Researcher: The target is a DUF4258 domain-containing protein from Hyphomicrobiales, possibly just one domain of it, and the binder is an antibody Fv.

Target sequence: MSNILRRVQTLVRSGDYIVSRHGFRELAADDIVAEEALGGIEAAFVVEEYLESRKEPSVLVLQYDRGGRPIHVMWGVPRNAGRPAILVTAYRPAPERWSNDFKRRLK

Starting design: VH: DVQLKQSGPGLVQPSQSLSITCTVSGFSLTDDDVHWVRQSPGKGLEWLGVIHSSGRTFYNAAFISRLTISKDNSKSQVFFKMNSLQANDTGIYYCGRESISTSHDYWGQGTSVTVSS VL: DIQMTQTTSSLSASLGDRVTISCRASQDFSGWLNWYQQKPDGTVKLLIYYTKYLYSGVPSRFSGSGSGTDYSLTISNLEQEDIATYFCQQYTINSDTFGGGTKLEIK

Backbone model:
């Protein structure tokens, strides 16, 4: 299991999370219900990790909504404070940019 | 070293357009969002709009009819254009990078704008 | 439209004092609240995000609290460099609204 995913899951369980304004806008743009983006974290599959960037550590995960449709969710964790977990963005992955299972970036 | 440097005219005639260029360094416009805020004598700070890293824009409803935000990723420039300025549009206009908490963690130096009657 | 009120426009305090700056919303909001410092030269810095989280590099003498419609910024052990105007800001998916500011003076 990914260490950053485990950290995010722990923080979300304890209610120590926020949704970024960028994330709110992207959720609305793709008609993703915030509860579905939050609720799927326990069964989430790690798609990519971004641990070495100048940005805060983050993980892109694959989840499914209640209708079985795929959702990508990006979670970040502040490097120094280790809290809160931050829902940075969420979107419905485009079939032309992702593998059929939505676990790998094409090209 | 994140920096946002602003340029543009300081004096504008009524009903004319304001154009400000925000040139960024220390981050990429393909990675981060840029917000615009103004500070006026009577109204204080007002959020005007944002351009996301994807190029998607969102505007304060009060300004949407006369405000356009655009960018050129290769030049690291964000463009602000507001039409039909009036005296109550006098103020200091800022660009800023969005933090992970959805606020401006780095601000430009500001562009002082006076709309003379 | 949510309005943010900082009823105290100017506040005077002595070095070493504990200072509290208040911010009130016109209604409860599901969004987020930030605190900013604007120095006399016009530079603006983020201090506190999401009511209570200290932004990276901000001295620990700054803290934030509140819920519902009532929010506050506290500066413990006031220093000369804290001469500034302090703004609260609420944000939601579709809007940002700033308080009118509280100018802090030392003496």
């Amino acid at each position: 299991m990914s260490n950053i995913l485990r950290r995010v899951q722990t923080l979300v369980r304890s209610g120590d999370y926020i949704v970024s304004r960028h994330g709110f806008r992207e959720l609305a743009a793709d008609d993703i219900v915030a509860e579905e983006a939050l609720g799927g974290i326990e069964a989430a599959f790690v798609v990519e990790e971004y641990l070495e960037s100048r940005k805060e550590p983050s993980v892109l995960v694959l989840q499914y909504d209640r209708g079985g449709r795929p959702i990508h969710v990006m979670w970040g964790v502040p490097r120094n404070a280790g809290r809160p977990a931050i829902l940075v963005t969420a979107y419905r992955p485009a079939p032309e940019r992702w593998s059929n299972d939505f676990k790998r970036r094409l090209k | 070293d994140v920096q946002l440097k602003q340029s543009g005219p300081g004096l504008v005639q009524p009903s004319q357009s304001l154009s400000i260029t925000c040139t960024v360094s220390g981050f990429s416009l393909t990675d981060d969002d840029v917000h615009w805020v103004r500070q006026s004598p009577g109204k204080g700070l007002e959020w005007l709009g944002v351009i996301h890293s994807s190029g998607r824009t969102f505007y304060n409803a009060a300004f949407i009819s006369r405000l356009t935000i655009s960018k050129d990723n290769s030049k690291s420039q964000v463009f602000f254009k507001m039409n039909s300025l009036q005296a109550n549009d006098t103020g200091i206009y800022y660009c800023g990078r969005e933090s992970i908490s959805t606020s401006h963690d780095y601000w430009g130096q500001g562009t002082s704008v006076t709309v003379s009657s | 439209d949510i309005q943010m009120t900082q009823t105290t426009s100017s506040l005077s305090a002595s070095l070493g004092d504990r200072v509290t700056i208040s911010c009130r919303a016109s209604q409860d909001f599901s969004g987020w609240l930030n605190w900013y410092q604007q120095k006399p030269d016009g530079t603006v810095k983020l201090l506190i995000y999401y009511t209570k989280y200290l932004y990276s590099g901000v001295p620990s003498r700054f803290s934030g609290s509140g819920s519902g419609t009532d929010y506050s910024l506290t500066i413990s052990n006031l220093e000369q460099e804290d001469i500034a105007t302090y703004f609260c800001q609420q944000y939601t998916i579709n809007s940002d609204t700033f308080g009118g500011g509280t100018k802090l003076e030392i003496k």

Where is the site?

Modeller: It covers the helical stretch R21 to E26, strand residues including I18, V19, I86 and V88, and loop residues such as D16, S20 and P84. Target residues go unprefixed, while H: and L: mark the antibody's heavy and light chains, each numbered sequentially. All structures and binding outcomes here are computed, not measured.

Researcher: The first step pairs H:F58->I with L:T92->S. The phenylalanine rests against R25, and the threonine has no regular contact.

Modeller: The pair underperforms the starting design in silico. H:I58 only grazes R25, and L:S92 stays clear of the target. A flat ring may suit arginine better than a branched side chain, though neither substitution is isolated.

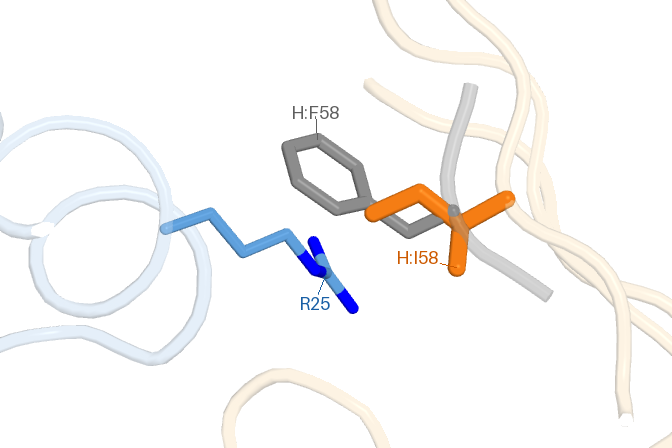
H:F58->I beside R25, with the old side chain gray, the new one orange and target residues blue. Each close-up shows one of several predicted models, with close polar atoms joined by dashes; the description keeps to bonds found in a majority of the models.

Researcher: What about H:D33->N with L:Y50->I? The aspartate hydrogen-bonds and packs with H22, and the tyrosine lies on I18.

Modeller: This is expected to be a weaker binder. H:N33 keeps only the hydrogen bond. L:I50 reaches I18, P84 and I86, but L:Y49 leaves I18 and L:Y53 loses its bond to D16. The added packing may come at its neighbours' expense.

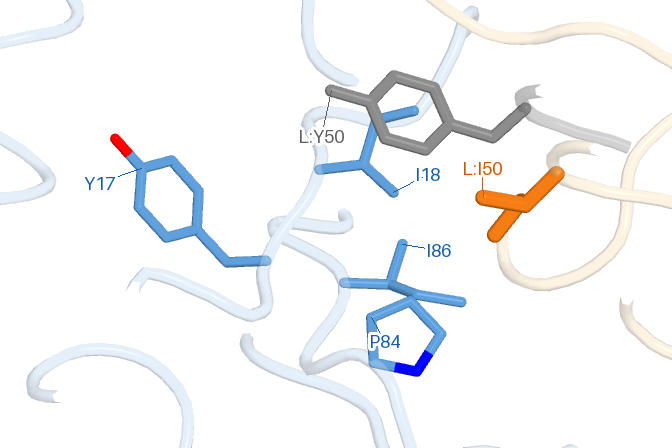
L:Y50->I with Y17, I18, P84 and I86.

Researcher: Next are H:D31->V and H:D32->Y. H:D31 touches K55 and makes a backbone hydrogen bond with it, while H:D32 merely brushes it.

Modeller: They underperform badly in silico, and no reliable pose emerges. Removing two acids near a lysine may be costly, or the larger ring may distort the loop.

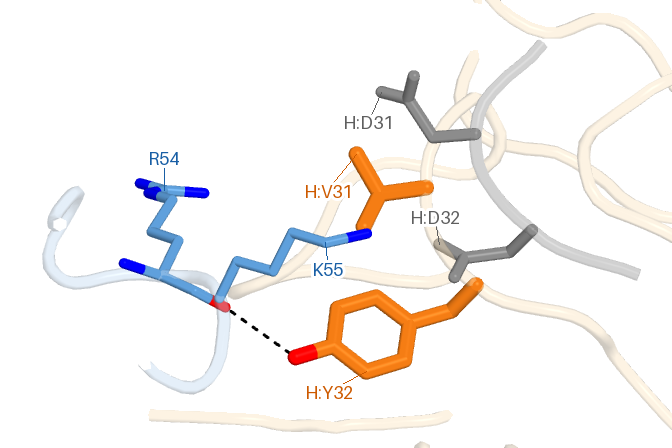
H:D31->V and H:D32->Y with R54 and K55.

Researcher: And L:W32->M with L:I93->L? The tryptophan covers V19 and F24, and the isoleucine meets F24 and A28.

Modeller: The result is about level in silico. L:M32 packs against R21 and F24, and L:L93 makes a backbone hydrogen bond with R21, while H:D33 lets go of H22. Gains and losses may cancel.

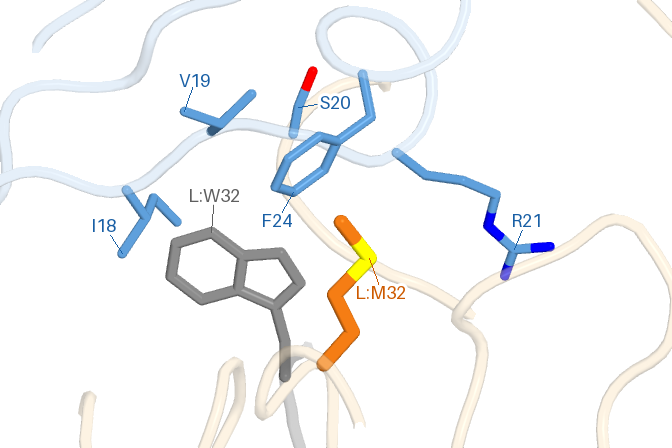
L:W32->M with I18, V19, S20, R21 and F24.

Researcher: Suppose L:W32->F alone replaces that tryptophan over V19 and F24.

Modeller: Predicted binding is essentially unchanged. The smaller ring gives up V19 but holds F24, as methionine does, so hydrophobic cover for F24 may be enough here.

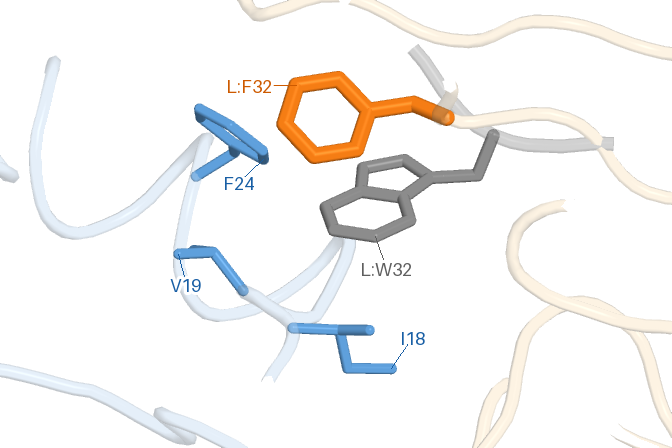
L:W32->F with I18, V19 and F24.

Researcher: Take H:R56->Y with L:Y53->M. The arginine forms a salt bridge with E26 and touches A29, and the tyrosine hydrogen-bonds to D16 and rests on P84.

Modeller: That is expected to be a much weaker binder, with no dependable placement on the target. Both substitutions remove a partner for a target acid, and either could be responsible.

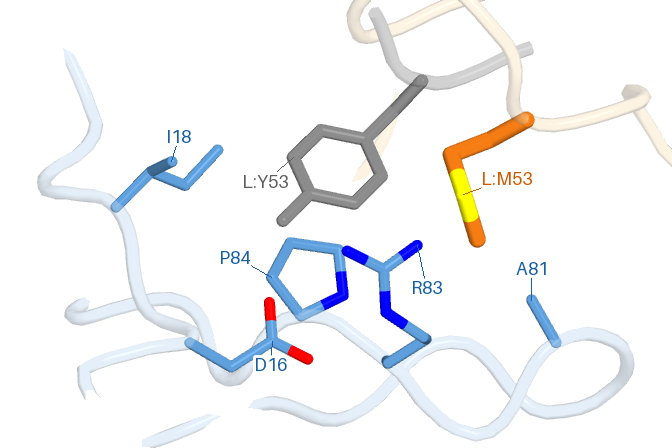
L:Y53->M with D16, I18, A81, R83 and P84.

Researcher: How about L:F29->I with L:I93->L? The phenylalanine has no steady contact, and the isoleucine sits against F24 and A28.

Modeller: It outperforms the start in silico and becomes the running best, so both substitutions carry forward. Neither new residue touches the target consistently, leaving the gain unexplained by contacts.

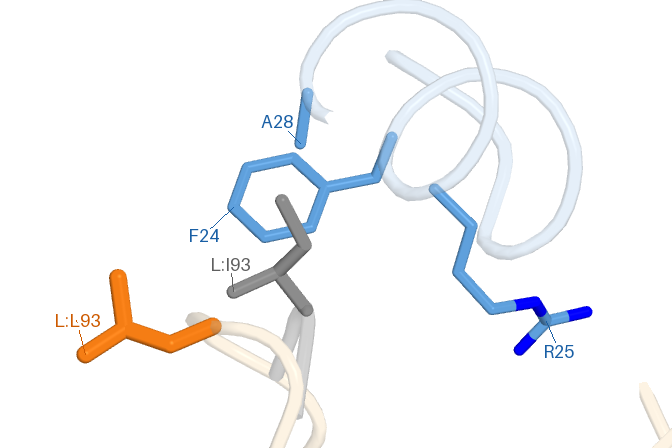
L:I93->L with F24, R25 and A28.

Researcher: On that design come H:R56->K and H:I100->R. H:R56 now bridges to E26 and D30, while H:I100 packs against K55 and V88 and has a backbone hydrogen bond with S20.

Modeller: This is expected to be a stronger binder, and it becomes the running best. The pose shifts, and H:K56 has no lasting contact. H:R100 keeps the S20 bond and lies against H22, H:D33 trades H22 for a salt bridge with R25, and L:W32 gains S20 and R21. The new seating may be the benefit, but neither substitution earns the credit alone.

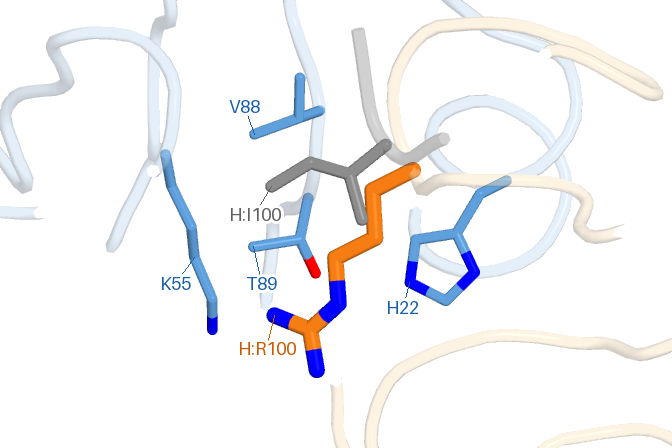
H:I100->R with H22, K55, V88 and T89.

Researcher: Then H:R100->L with L:Y49->K? The arginine engages S20 and H22, and the framework tyrosine covers I18 and I86.

Modeller: The variant falls far behind the running best in silico. The pose moves again, H:L100 keeps H22 without the S20 bond, and L:K49 touches only I18. H:S103 also loses a hydrogen bond to R21. Lysine probably suits the hydrophobic strand surface poorly, though both substitutions may contribute.

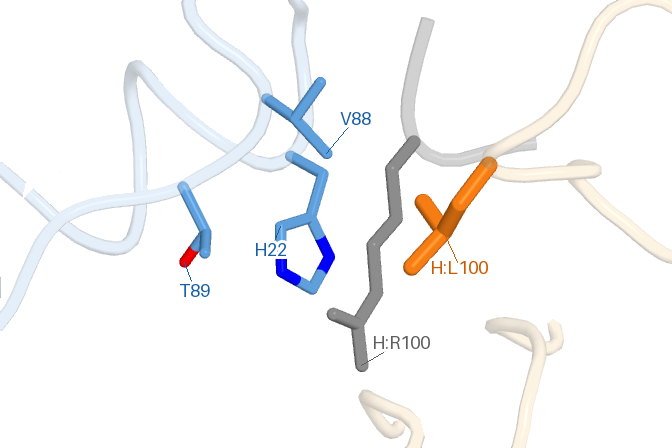
H:R100->L with H22, V88 and T89.

Researcher: What of H:D33->E with L:Y53->L? The aspartate pairs with R25, and the tyrosine bonds to D16 while packing against I18 and P84.

Modeller: A far weaker binder is expected, and its pose is uncertain. Glutamate preserves the charge but changes its reach, and leucine has no hydroxyl for D16. Either might matter.

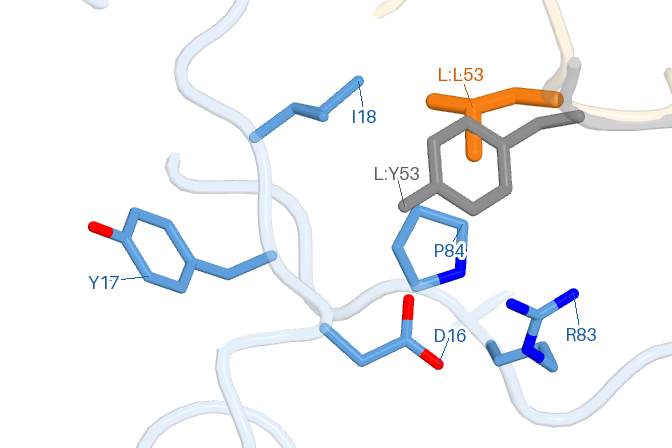
L:Y53->L, laid onto the earlier design's pose, with D16, Y17, I18, R83 and P84.

Researcher: Consider H:R100->S with L:Y49->R, replacing the arginine at S20 and H22 and the tyrosine over I18 and I86.

Modeller: It underperforms heavily in silico, without a trustworthy pose. Serine offers H22 little surface, and arginine brings charge to a nonpolar patch, so both are plausible causes.

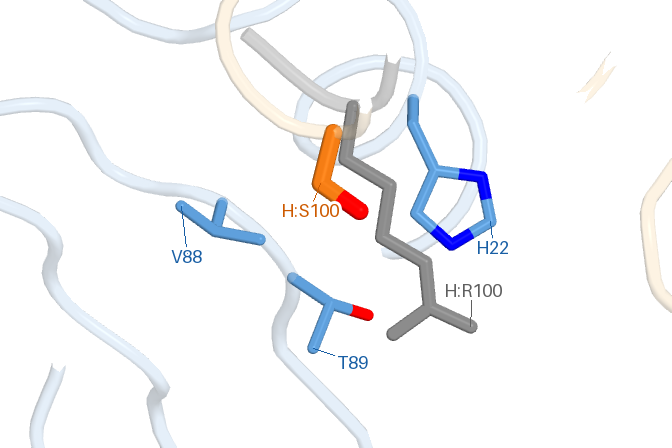
H:R100->S with H22, V88 and T89.

Researcher: And H:R100->P with L:Y91->M? H:R100 meets S20 and H22, and the tyrosine packs against R21, with a backbone hydrogen bond too.

Modeller: The pair is expected to bind more weakly. Proline retains both contacts and adds V88. L:M91 still touches R21, but its bond to that arginine disappears, as does that of H:S103. A looser hold on R21 may explain the drop.

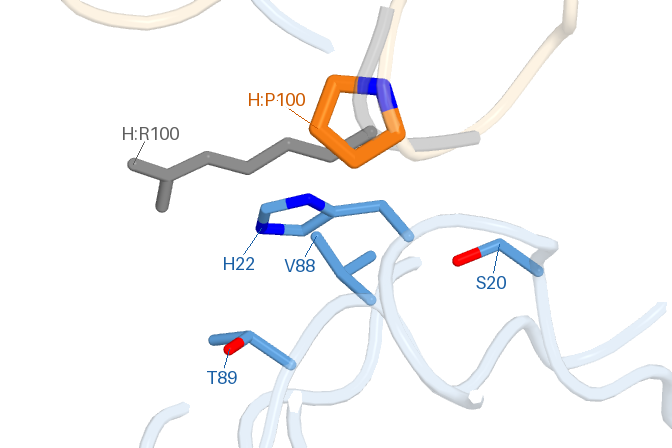
H:R100->P with S20, H22, V88 and T89.

Researcher: Now H:H52->R with L:Y53->L. The histidine lies against R25, and the tyrosine spans D16, I18 and P84.

Modeller: In silico it underperforms by a wide margin. H:R52 puts a positive charge beside R25, and L:L53 keeps only P84. L:Y49 also comes off I18. Repulsion and lost anchoring probably both count.

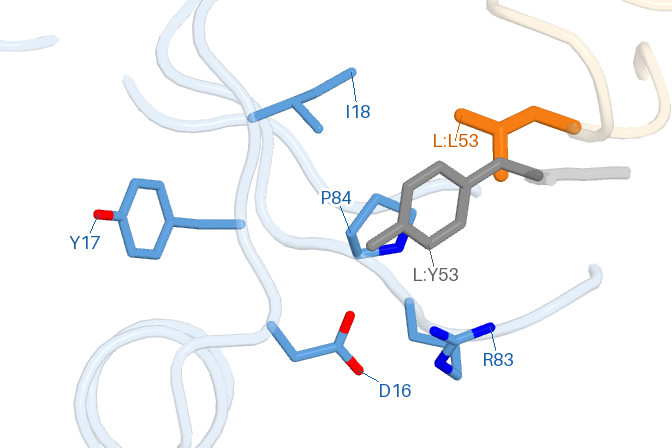
L:Y53->L with D16, Y17, I18, R83 and P84.

Researcher: What happens with L:Y49->A and L:Y53->F? The first tyrosine covers I18 and I86, and the second contacts D16, I18 and P84.

Modeller: This too is expected to be a much weaker binder. Alanine no longer reaches the target consistently. Phenylalanine keeps P84, but loses I18 and cannot hydrogen-bond to D16. Bulk at one position and a hydroxyl at the other may both be needed.

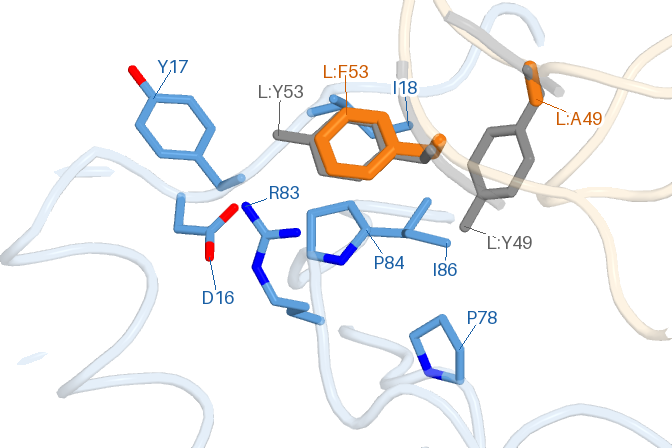
L:Y53->F and L:Y49->A with D16, Y17, I18, P78, R83, P84 and I86.

Researcher: Another step combines L:Y49->H and L:D96->L. The tyrosine sits on I18 and I86, and the aspartate forms a salt bridge with R21.

Modeller: It underperforms sharply in silico. Histidine hardly reaches I18, leucine only skims R21, and H:S103 loses its R21 bond. The likely costs are thinner hydrophobic cover and a missing countercharge.

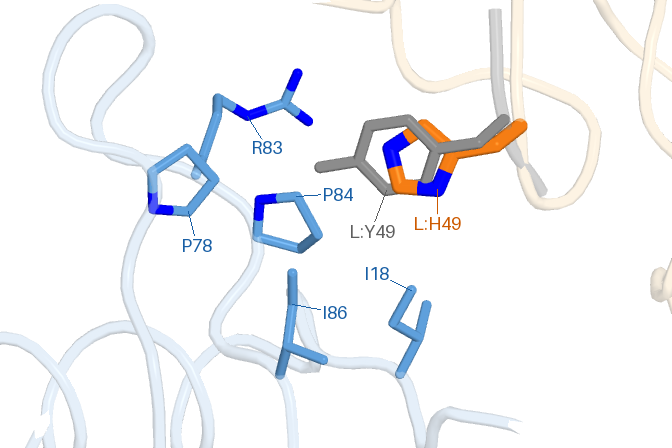
L:Y49->H with I18, P78, R83, P84 and I86.

Researcher: What about H:S53->Y alone? That serine makes no regular contact.

Modeller: It outperforms the running best in silico and takes its place. The tyrosine packs against H22 and hydrogen-bonds to E26. Its length apparently lets ring and hydroxyl each find a partner on the helix beyond serine's reach.

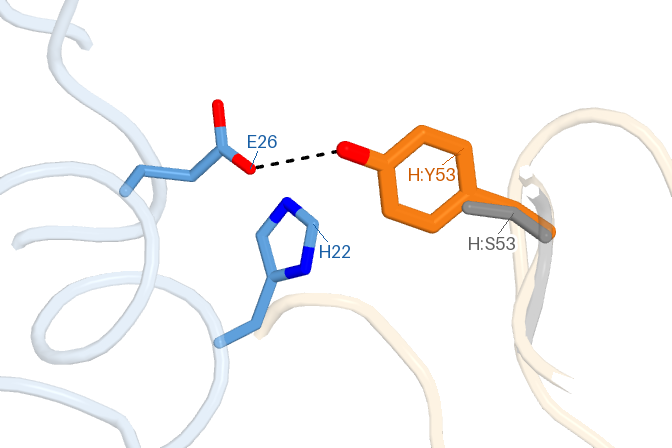
H:S53->Y with H22 and E26.

Researcher: From there, H:R100->I restores the original residue in place of the arginine at S20 and H22.

Modeller: A much weaker binder is expected, and no convincing pose remains. This substitution is isolated, so arginine matters in this design. Since earlier designs accommodate isoleucine, the preference probably depends on the accompanying changes.

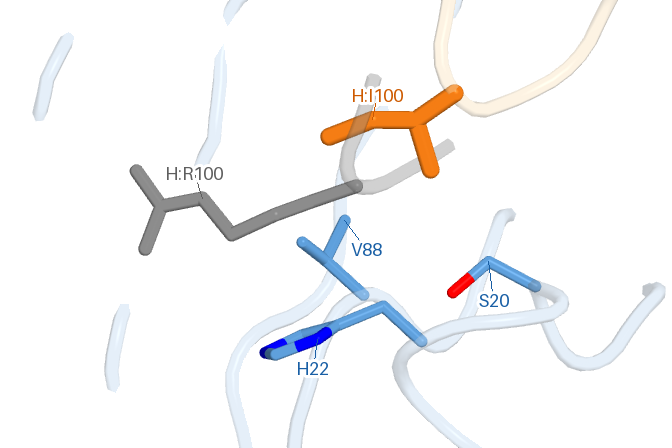
H:R100->I with S20, H22 and V88.

Researcher: And L:Y91->M by itself, where the tyrosine has packing and a backbone hydrogen bond with R21?

Modeller: It underperforms in silico. Methionine keeps both contacts, but H:S103 loses its bond to R21, as in the other step with this substitution. The ring may help position R21 for its other partners.

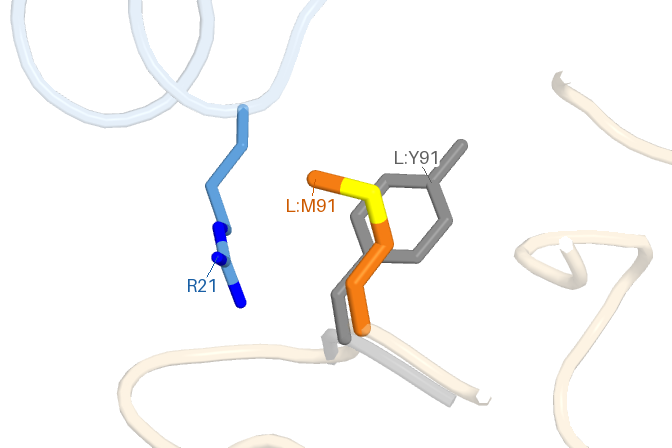
L:Y91->M with R21.

Researcher: Which design is best overall?

Modeller: The one carrying L:F29->I, L:I93->L, H:R56->K, H:I100->R and H:S53->Y. It is expected to be a far stronger binder than the start, and its interface is predicted with confidence.

Final design: VH: DVQLKQSGPGLVQPSQSLSITCTVSGFSLTDDDVHWVRQSPGKGLEWLGVIHYSGKTFYNAAFISRLTISKDNSKSQVFFKMNSLQANDTGIYYCGRESRSTSHDYWGQGTSVTVSS VL: DIQMTQTTSSLSASLGDRVTISCRASQDISGWLNWYQQKPDGTVKLLIYYTKYLYSGVPSRFSGSGSGTDYSLTISNLEQEDIATYFCQQYTLNSDTFGGGTKLEIK

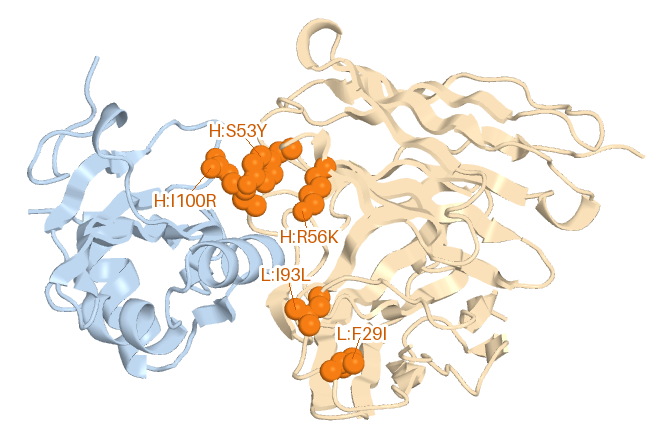
The whole final complex, with the target pale blue, the binder pale orange and side chains that differ from the start as orange spheres.

Researcher: So what does this target want from a binder?

Modeller: The predictions favor surrounding R21, with acids at H:E98 and L:D96, a hydroxyl at H:S103 and a ring at L:Y91. Along the same helix, they favor an acid at H:D33 for R25, tyrosine at H:Y53 for H22 and E26, and arginine at H:R100 against H22, with a backbone bond to S20. F24 takes hydrophobic cover from L:L93 and L:W32, and the latter position tolerates phenylalanine in the starting design.

On the strand side, they favor L:Y49, L:Y50 and L:Y53 over I18, with L:Y53 also resting on P84 and offering its hydroxyl to D16. They disfavor shrinking or charging L:Y49, removing that hydroxyl, putting positive charge beside R25 and taking an acid away from R21, though these warnings come from paired substitutions. The isolated evidence supports adding H:Y53 and keeping H:R100 and L:Y91.